Replacements in a minibinder against hydroxyisourate hydrolase

Target, hydroxyisourate hydrolase from Actinomycetes: MTVSAHVLDGVRGGPVAGVGVRLDRLRGDGTWHRITEGTTDRNGRFGCFESGGLSTGTYRWVFAAGDFFARQNVSSFHPEVPVVFAVEDSSQKYHVPLLLSPFSYTTYRGY

Starting minibinder, 87 residues: GFEGMSIPELERAIRRLRRRQRRIIRQIIATHREINRLEAGGDDSAAVQARIAELRRRENRLDEELDRVDARLDEAYRVLEEKRRAA

In silico complex, binder last:
């Protein structure tokens, strides 16, 4: 995958399937352009393959955490989790783990 | 291979793979947290930077192992679905 997200249970350490995810790119006028969207698979993963790599620019993953927890009747704090990241080298892969709990999250650049 | 397993055998194999998956994910999380702790300490000595570099290599190896386990799980679930449809 050229760009990918990986949703993990921040407490138990298992994958989190069925989380709504979208990838946006920041345009010059400050608005976001939707590149792709979907849900995390049974391994907690979502991503896309882009031949030639991602164009340089500012991107964000947006995770629909609120809807996910609501479907399970679990109270949660974040309606969405946006993760903004820079692409400065189109030849690299960009992997974004999200350690998700109902009232907290952690994200970082993975490998 | 998975194709030669009965449905109960395949279900057991999937449970074992998912236990391994969770174990690897916990190791990745622990490794990442240690990197964060060292970086937050503000010590940029050669010894600390070498330790961080070692932990990043460990994180990469764990990610590669996780990719392999996830691929095995995807294959196992595909075979399981096929066997259930044929039943």
């Amino acid at each position: 995958m050229t760009v990918s997200a990986h949703v993990l249970d921040g407490v138990r350490g298992g994958p989190v399937a069925g989380v709504g995810v979208r990838l946006d790119r920041l345009r010059g006028d400050g608005t976001w352009h939707r590149i792709t969207e979907g849900t995390t698979d049974r391994n907690g993963r979502f991503g896309c393959f882009e031949s030639g790599g991602l164009s340089t620019g500012t991107y964000r993953w947006v995770f629909a955490a609120g809807d996910f927890f609501a479907r399970q009747n679990v109270s949660s704090f974040h309606p969405e989790v946006p993760v903004v990241f820079a692409v400065e080298d189109s030849s690299q892969k960009y992997h974004v783990p999200l350690l998700l709990s109902p009232f907290s999250y952690t994200t970082y650049r993975g490998y | 291979g998975f194709e030669g397993m009965s449905i109960p055998e395949l279900e057991r194999a999937i449970r074992r793979l998912r236990r391994r998956q969770r174990r690897i994910i916990r190791q990745i999380i622990a490794t990442h947290r240690e990197i964060n702790r060292l970086e937050a300490g503000g010590d940029d000595s050669a010894a600390v930077q070498a330790r961080i570099a070692e932990l990043r290599r460990r994180e990469n190896r764990l990610d590669e192992e996780l990719d392999r386990v996830d691929a095995r799980l995807d294959e196992a679930y595909r075979v399981l679905e096929e066997k259930r449809r044929a039943a």

The site spanned strands and loops of the target. On binder helix 1, I25 lay against target L8 and the G13, G14, P15 loop, while I29 and H32 met target L99 and Y108. Helix 2 presented a row of acids, D67, D70, D74 and E81, to target R45, N43 and R42. All structures and binding outcomes here were computed, not measured. Each candidate was built on the current lead, initially the starting design.

With R22H+I25V, the binder was predicted to hold the target less firmly. Binder H22 added a contact with target P15, but the shorter V25 no longer reached that proline, and binder R26 lost its hydrogen bond to the target R12 backbone. The histidine may have been poor compensation for thinner packing at position 25.

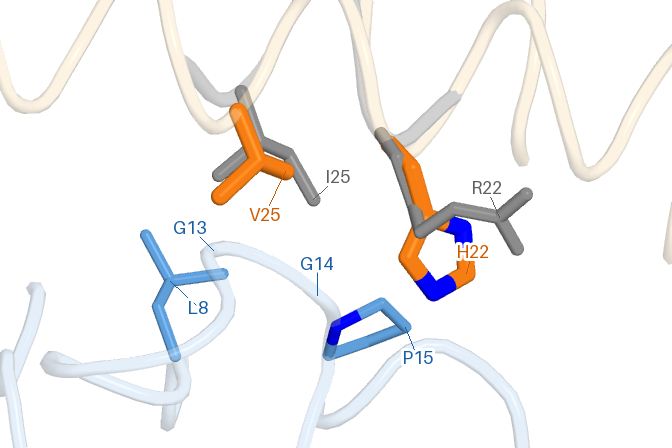
Binder I25V and R22H near target L8, G13, G14 and P15, with old side chains gray, new ones orange and target residues blue. Dashes in these pictures mark polar contacts in a single prediction; the text goes by what most predictions agree on, which may be fewer bonds.

The R33T+D70W candidate bound far less strongly than the current lead in the prediction. Binder D70 had rested on target N43 and paired with R45, while binder R33 had only grazed target G10. The candidate could not be placed reliably, so its contacts offered no explanation, though trading a salt bridge for a bulky indole was a plausible cost.

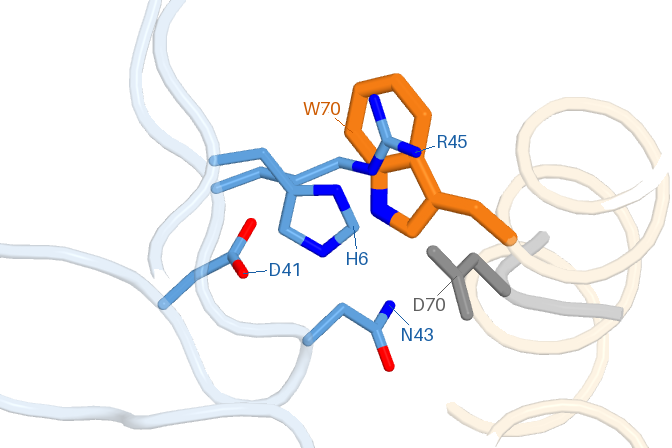
Binder D70W with target H6, D41, N43 and R45.

Built from the current lead, I29M+E81W was modelled as the weaker binder. M29 kept the contact with target L99 and extended to G10 and G13. W81 gave up the salt bridge to target R42 and found no stable partner, a loss that may have outweighed the added packing.

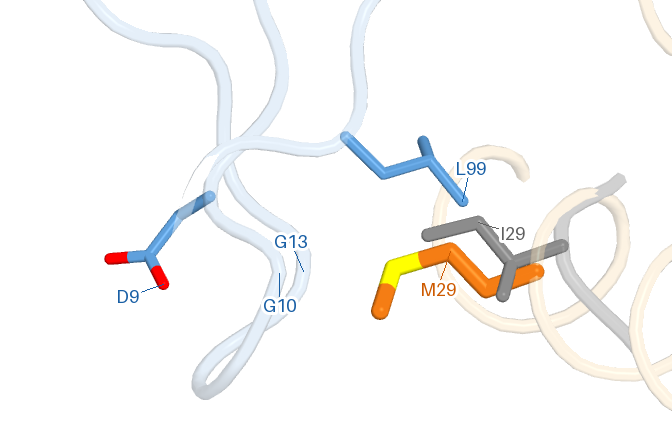
Binder I29M with target D9, G10, G13 and L99.

I29V+D63H made the design bind better in the prediction, and both replacements entered the current lead. V29 still met target L99. Where binder D63 had only brushed target Y111, H63 lay against target P97 and hydrogen-bonded to Y108. Binder H32, E59 and E64 gained contacts with target L99, Y108 and Y111, respectively, although binder R26 lost its bond to target R12. A ring able both to pack and to hydrogen-bond seemed suited to this patch, but neither replacement was tried alone.

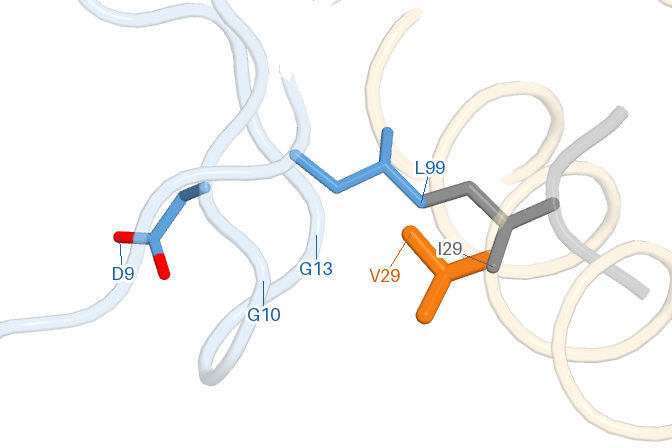
Binder I29V with target D9, G10, G13 and L99.

For I25D+Y77E, predicted binding was greatly weakened relative to the current lead. D25 lost target P15 and set a carboxylate against L8 and the loop glycines, where shedding water was probably costly. Binder E77 formed a salt bridge with target R42, but binder E81 lost its own, so one ion pair merely replaced another.

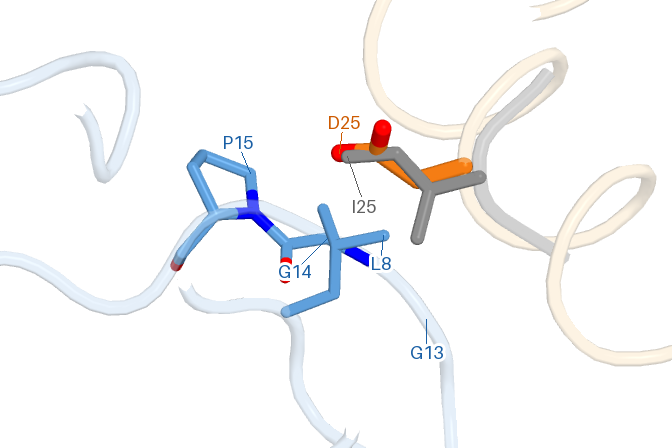
Binder I25D with target L8, G13, G14 and P15.

Q21S+E59L, compared with the current lead, was predicted to reduce affinity. Binder Q21 had touched target P15 and hydrogen-bonded to N43, and serine appeared too short for either role. Binder L59 stayed against target Y108 without the glutamate's hydrogen bond.

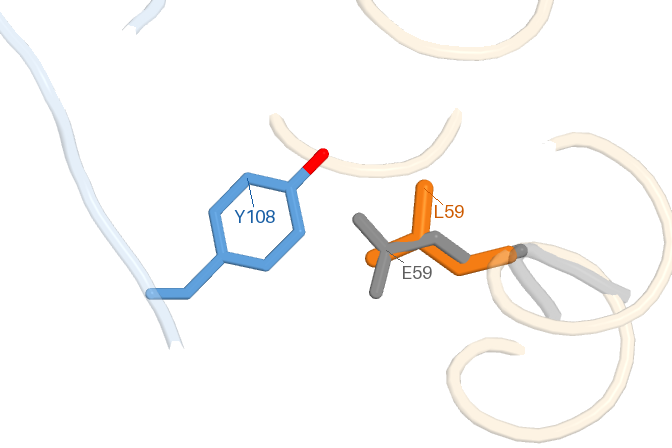
Binder E59L with target Y108.

With H32E+D70N, the modelled binder held the target less firmly. E32 retained target L99 and Y108 and added T106. N70 kept the contacts with target N43 but, being neutral, lost the salt bridge to R45. Either that loss or the new charge beside target L99 could have been responsible.

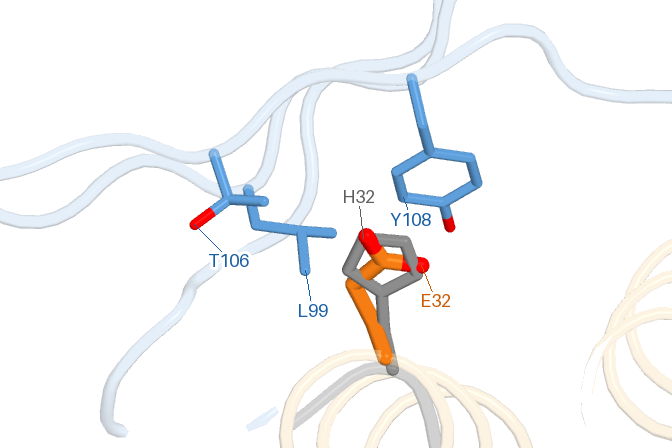
Binder H32E with target L99, T106 and Y108.

The E59L+L66K candidate was computed to bind far less strongly than the current lead. L59 again lacked the hydrogen bond to target Y108. K66 kept the leucine's contact with target H6 and added hydrogen bonds to H6 and the N43 backbone, but brought positive charge close to target R45. Repulsion there may have outweighed the new bonds.

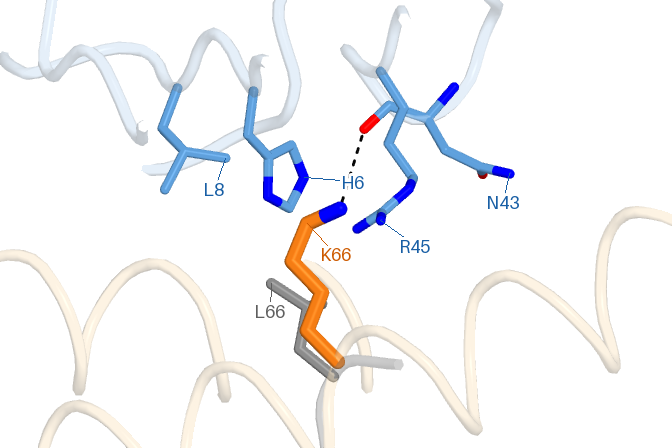
Binder L66K with target H6, L8, N43 and R45.

Made from the current lead, E59M+D70S was predicted to be much the weaker binder. M59 lay against target Y108 and Y111 without a hydrogen bond. S70 still touched target N43 but lost both the backbone hydrogen bond with it and the salt bridge to R45, again suggesting a role for the acid.

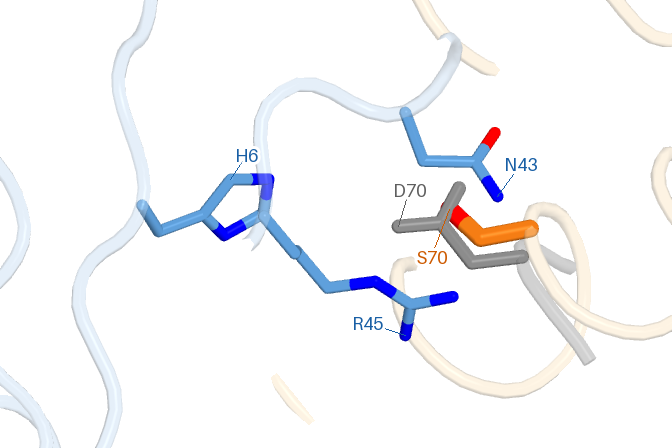
Binder D70S with target H6, N43 and R45.

I25V+H63V made predicted binding far worse. V25 again fell short of target P15, and V63 kept neither the histidine's packing against target P97 nor its bond to Y108. The contacts that binder H32, E59 and E64 had gained when H63 arrived also disappeared, suggesting that the histidine helped seat this region.

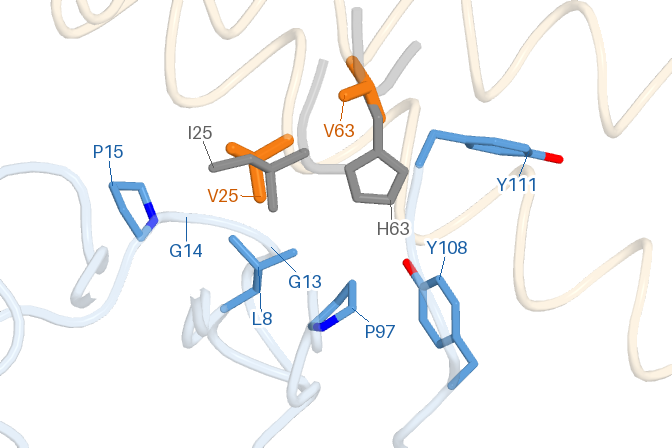
Binder I25V and H63V with target L8, the G13 to P15 loop, P97, Y108 and Y111.

For R22Y+I25W, computed binding fell far below that of the current lead. Y22 settled against target G14, which the arginine had only skimmed in the lead. W25 kept target L8 but left the G13 to P15 loop for H6 and P97, perhaps because the indole could not fit the isoleucine's space. Binder H32 and E64 also lost target L99 and Y111, respectively.

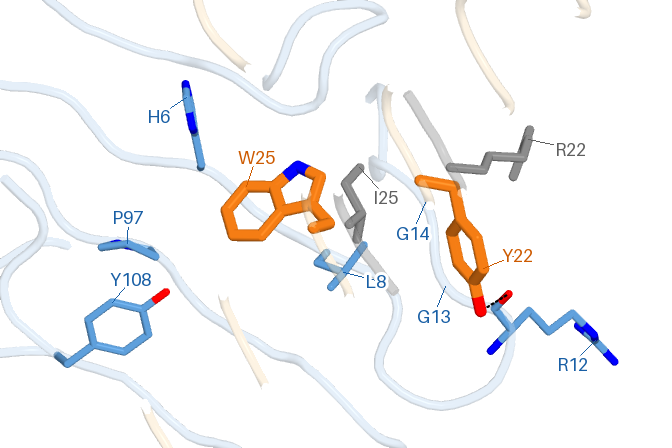
Binder I25W and R22Y with target H6, L8, G13, G14 and P97.

Compared with the current lead, Q21S+E81R was expected to reduce affinity. S21 lost the hydrogen bond to target N43 and scarcely reached P15. R81 faced target R42 with a like charge where there had been a salt bridge. Both changes plausibly contributed.

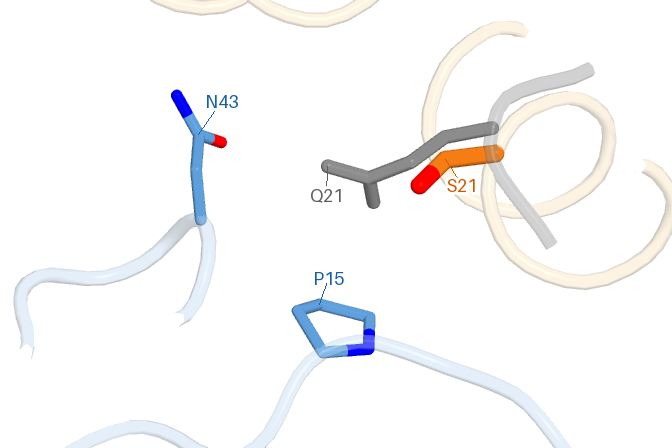
Binder Q21S with target P15 and N43.

With D70S+L73Q, the binder was predicted to hold the target far less firmly. Position 73 remained at the fringe of target N43, while S70 again lost the backbone hydrogen bond with N43 and the pairing with target R45. A new salt bridge from binder D74 to target R42 apparently did not compensate.

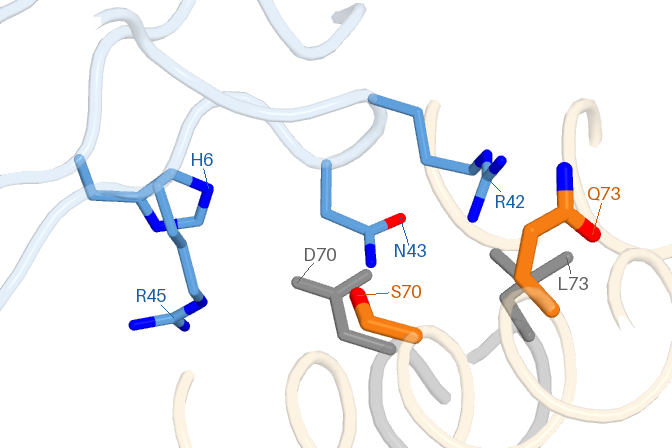
Binder D70S and L73Q with target H6, R42, N43 and R45.

The N60Y+D70E candidate was modelled to bind about as strongly as the current lead, which was retained. Y60 touched target Y111 as the asparagine had. E70 kept the salt bridge to target R45 and exchanged the backbone hydrogen bond with N43 for a bond to target H6. This suggested that charge mattered more than exact length at position 70.

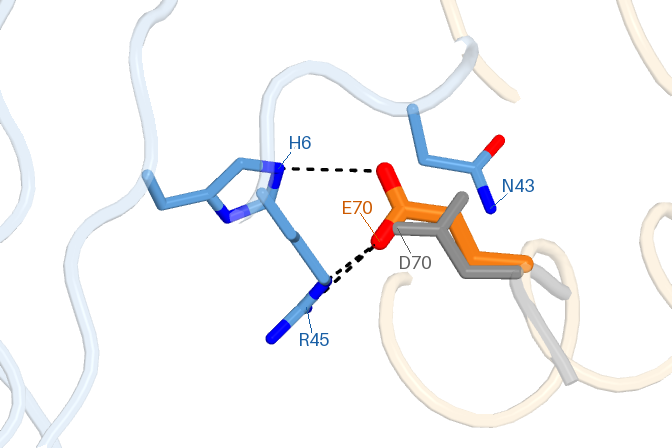
Binder D70E with target H6, N43 and R45.

Derived from the current lead, I25Y+E64S was by far the weaker binder in the prediction. Y25 kept all the isoleucine's partners and added hydrogen bonds to target H6 and the N43 backbone. However, binder D70 lost its backbone hydrogen bond with target N43, and S64 hardly reached target Y111. The large ring may have disturbed its neighbours despite its added contacts.

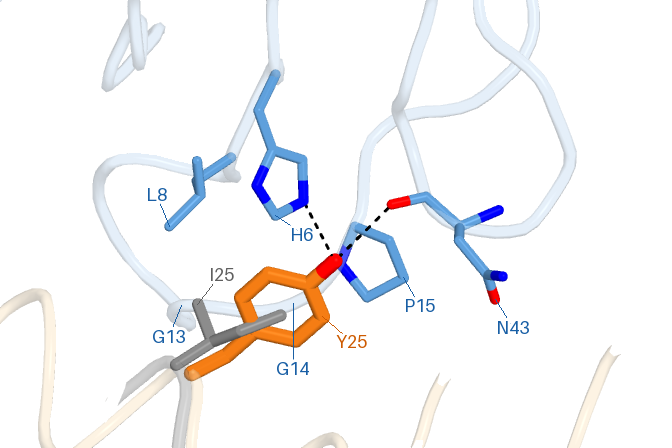
Binder I25Y with target H6, L8, G13, G14, P15 and N43.

I25H+R33Y made modelled binding much worse. H25 retained the isoleucine's partners and hydrogen-bonded to the target G14 backbone. Y33 traded the arginine's bond to the target G10 backbone for packing against L99, and binder E64 lost target Y111. These contacts did not clearly explain so large a drop, though burying a polar ring at position 25 may have contributed.

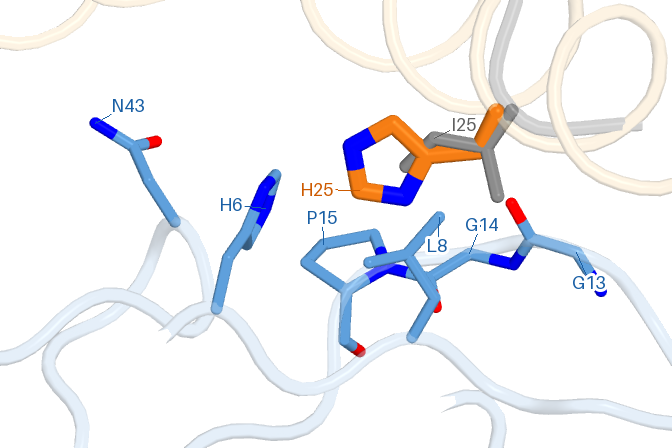
Binder I25H with target H6, L8, G13, G14, P15 and N43.

For L66R+E81R, predicted binding was sharply weakened relative to the current lead. Binder L66 had rested on target H6, and binder E81 had paired with target R42. No dependable arrangement emerged for the candidate, so repulsion between the new arginines and target R45 and R42 remained a conjecture.

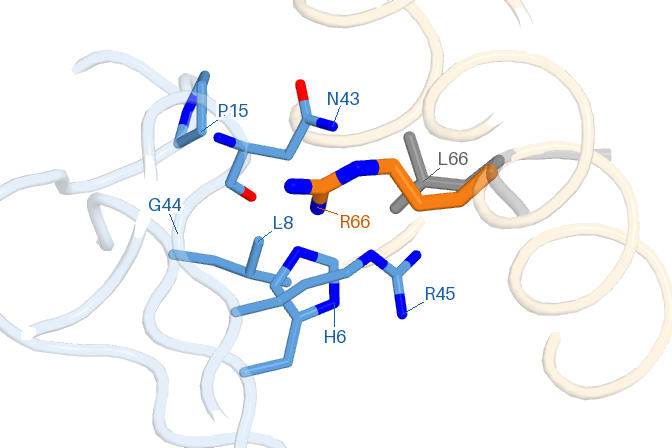
Binder L66R, laid onto the earlier design's pose, with target H6, L8, P15, N43, G44 and R45.

E59S+E64R, compared with the current lead, was predicted to enhance affinity, and both replacements were kept. S59 gave up the hydrogen bond to target Y108 and nearly all contact with it, while R64 lay against target Y111 as the glutamate had. Binder H32 now hydrogen-bonded to target Y108, binder N36 bonded to target T106, and binder V29 met target G10. The small serine may have freed the tyrosine for a new partner, though its effect could not be separated from that of R64.

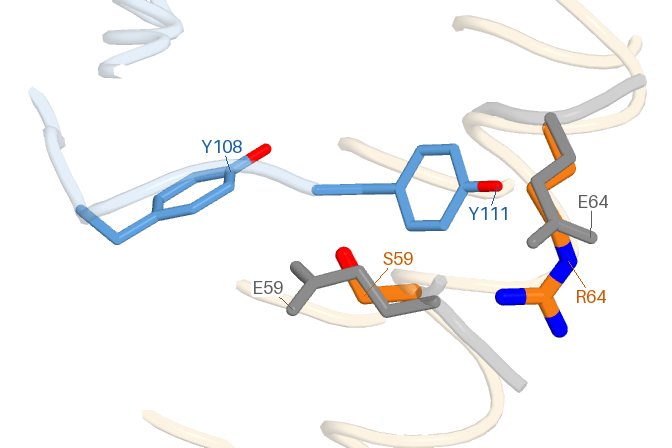
Binder E64R and E59S with target Y108 and Y111.

The best design overall carried I29V+E59S+D63H+E64R. It was predicted to bind far better than the starting design, and its interface was modelled with confidence.

Final sequence: GFEGMSIPELERAIRRLRRRQRRIIRQIVATHREINRLEAGGDDSAAVQARIAELRRRSNRLHRELDRVDARLDEAYRVLEEKRRAA

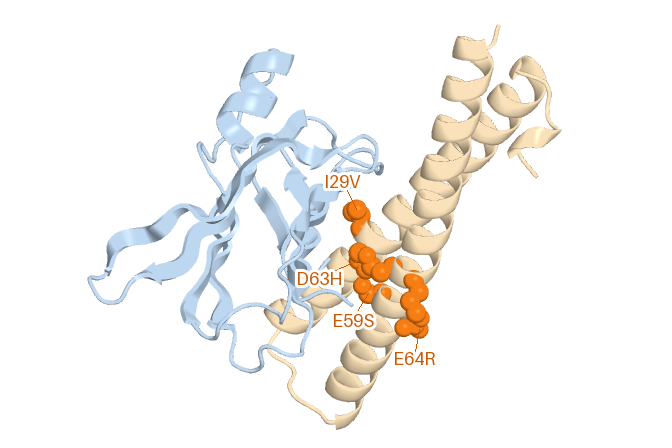
The whole final complex, with the target pale blue, the binder pale orange and the side chains that differ from the start as orange spheres.

Because replacements came in pairs, the preferences of single positions remained inferences. On binder helix 1, the predictions favored isoleucine at 25 against target L8 and the G13 to P15 loop; every candidate with a smaller, charged or aromatic residue there fared worse, even when it added hydrogen bonds. They also favored glutamine at 21, long enough to reach target P15 and N43. In the best design, a compact V29 and R33 met target G10, H32 spanned target L99 and Y108, and N36 bonded to target T106.

On helix 2, the predictions favored histidine at 63 against target P97 and Y108, a small serine at 59 together with arginine at 64 beside the target tyrosines, and nonpolar leucine at 66 against target H6. Position 70 appeared to need an acid, aspartate or glutamate, which joined binder D67 in pairing with target R45. Binder D74 bonded to target N43, while Y77 and an acidic E81 engaged target R42. Above all, the predictions favored keeping a snug aliphatic side chain at 25, preserving the acids facing the target arginines, and avoiding positive charge at 66 and 81.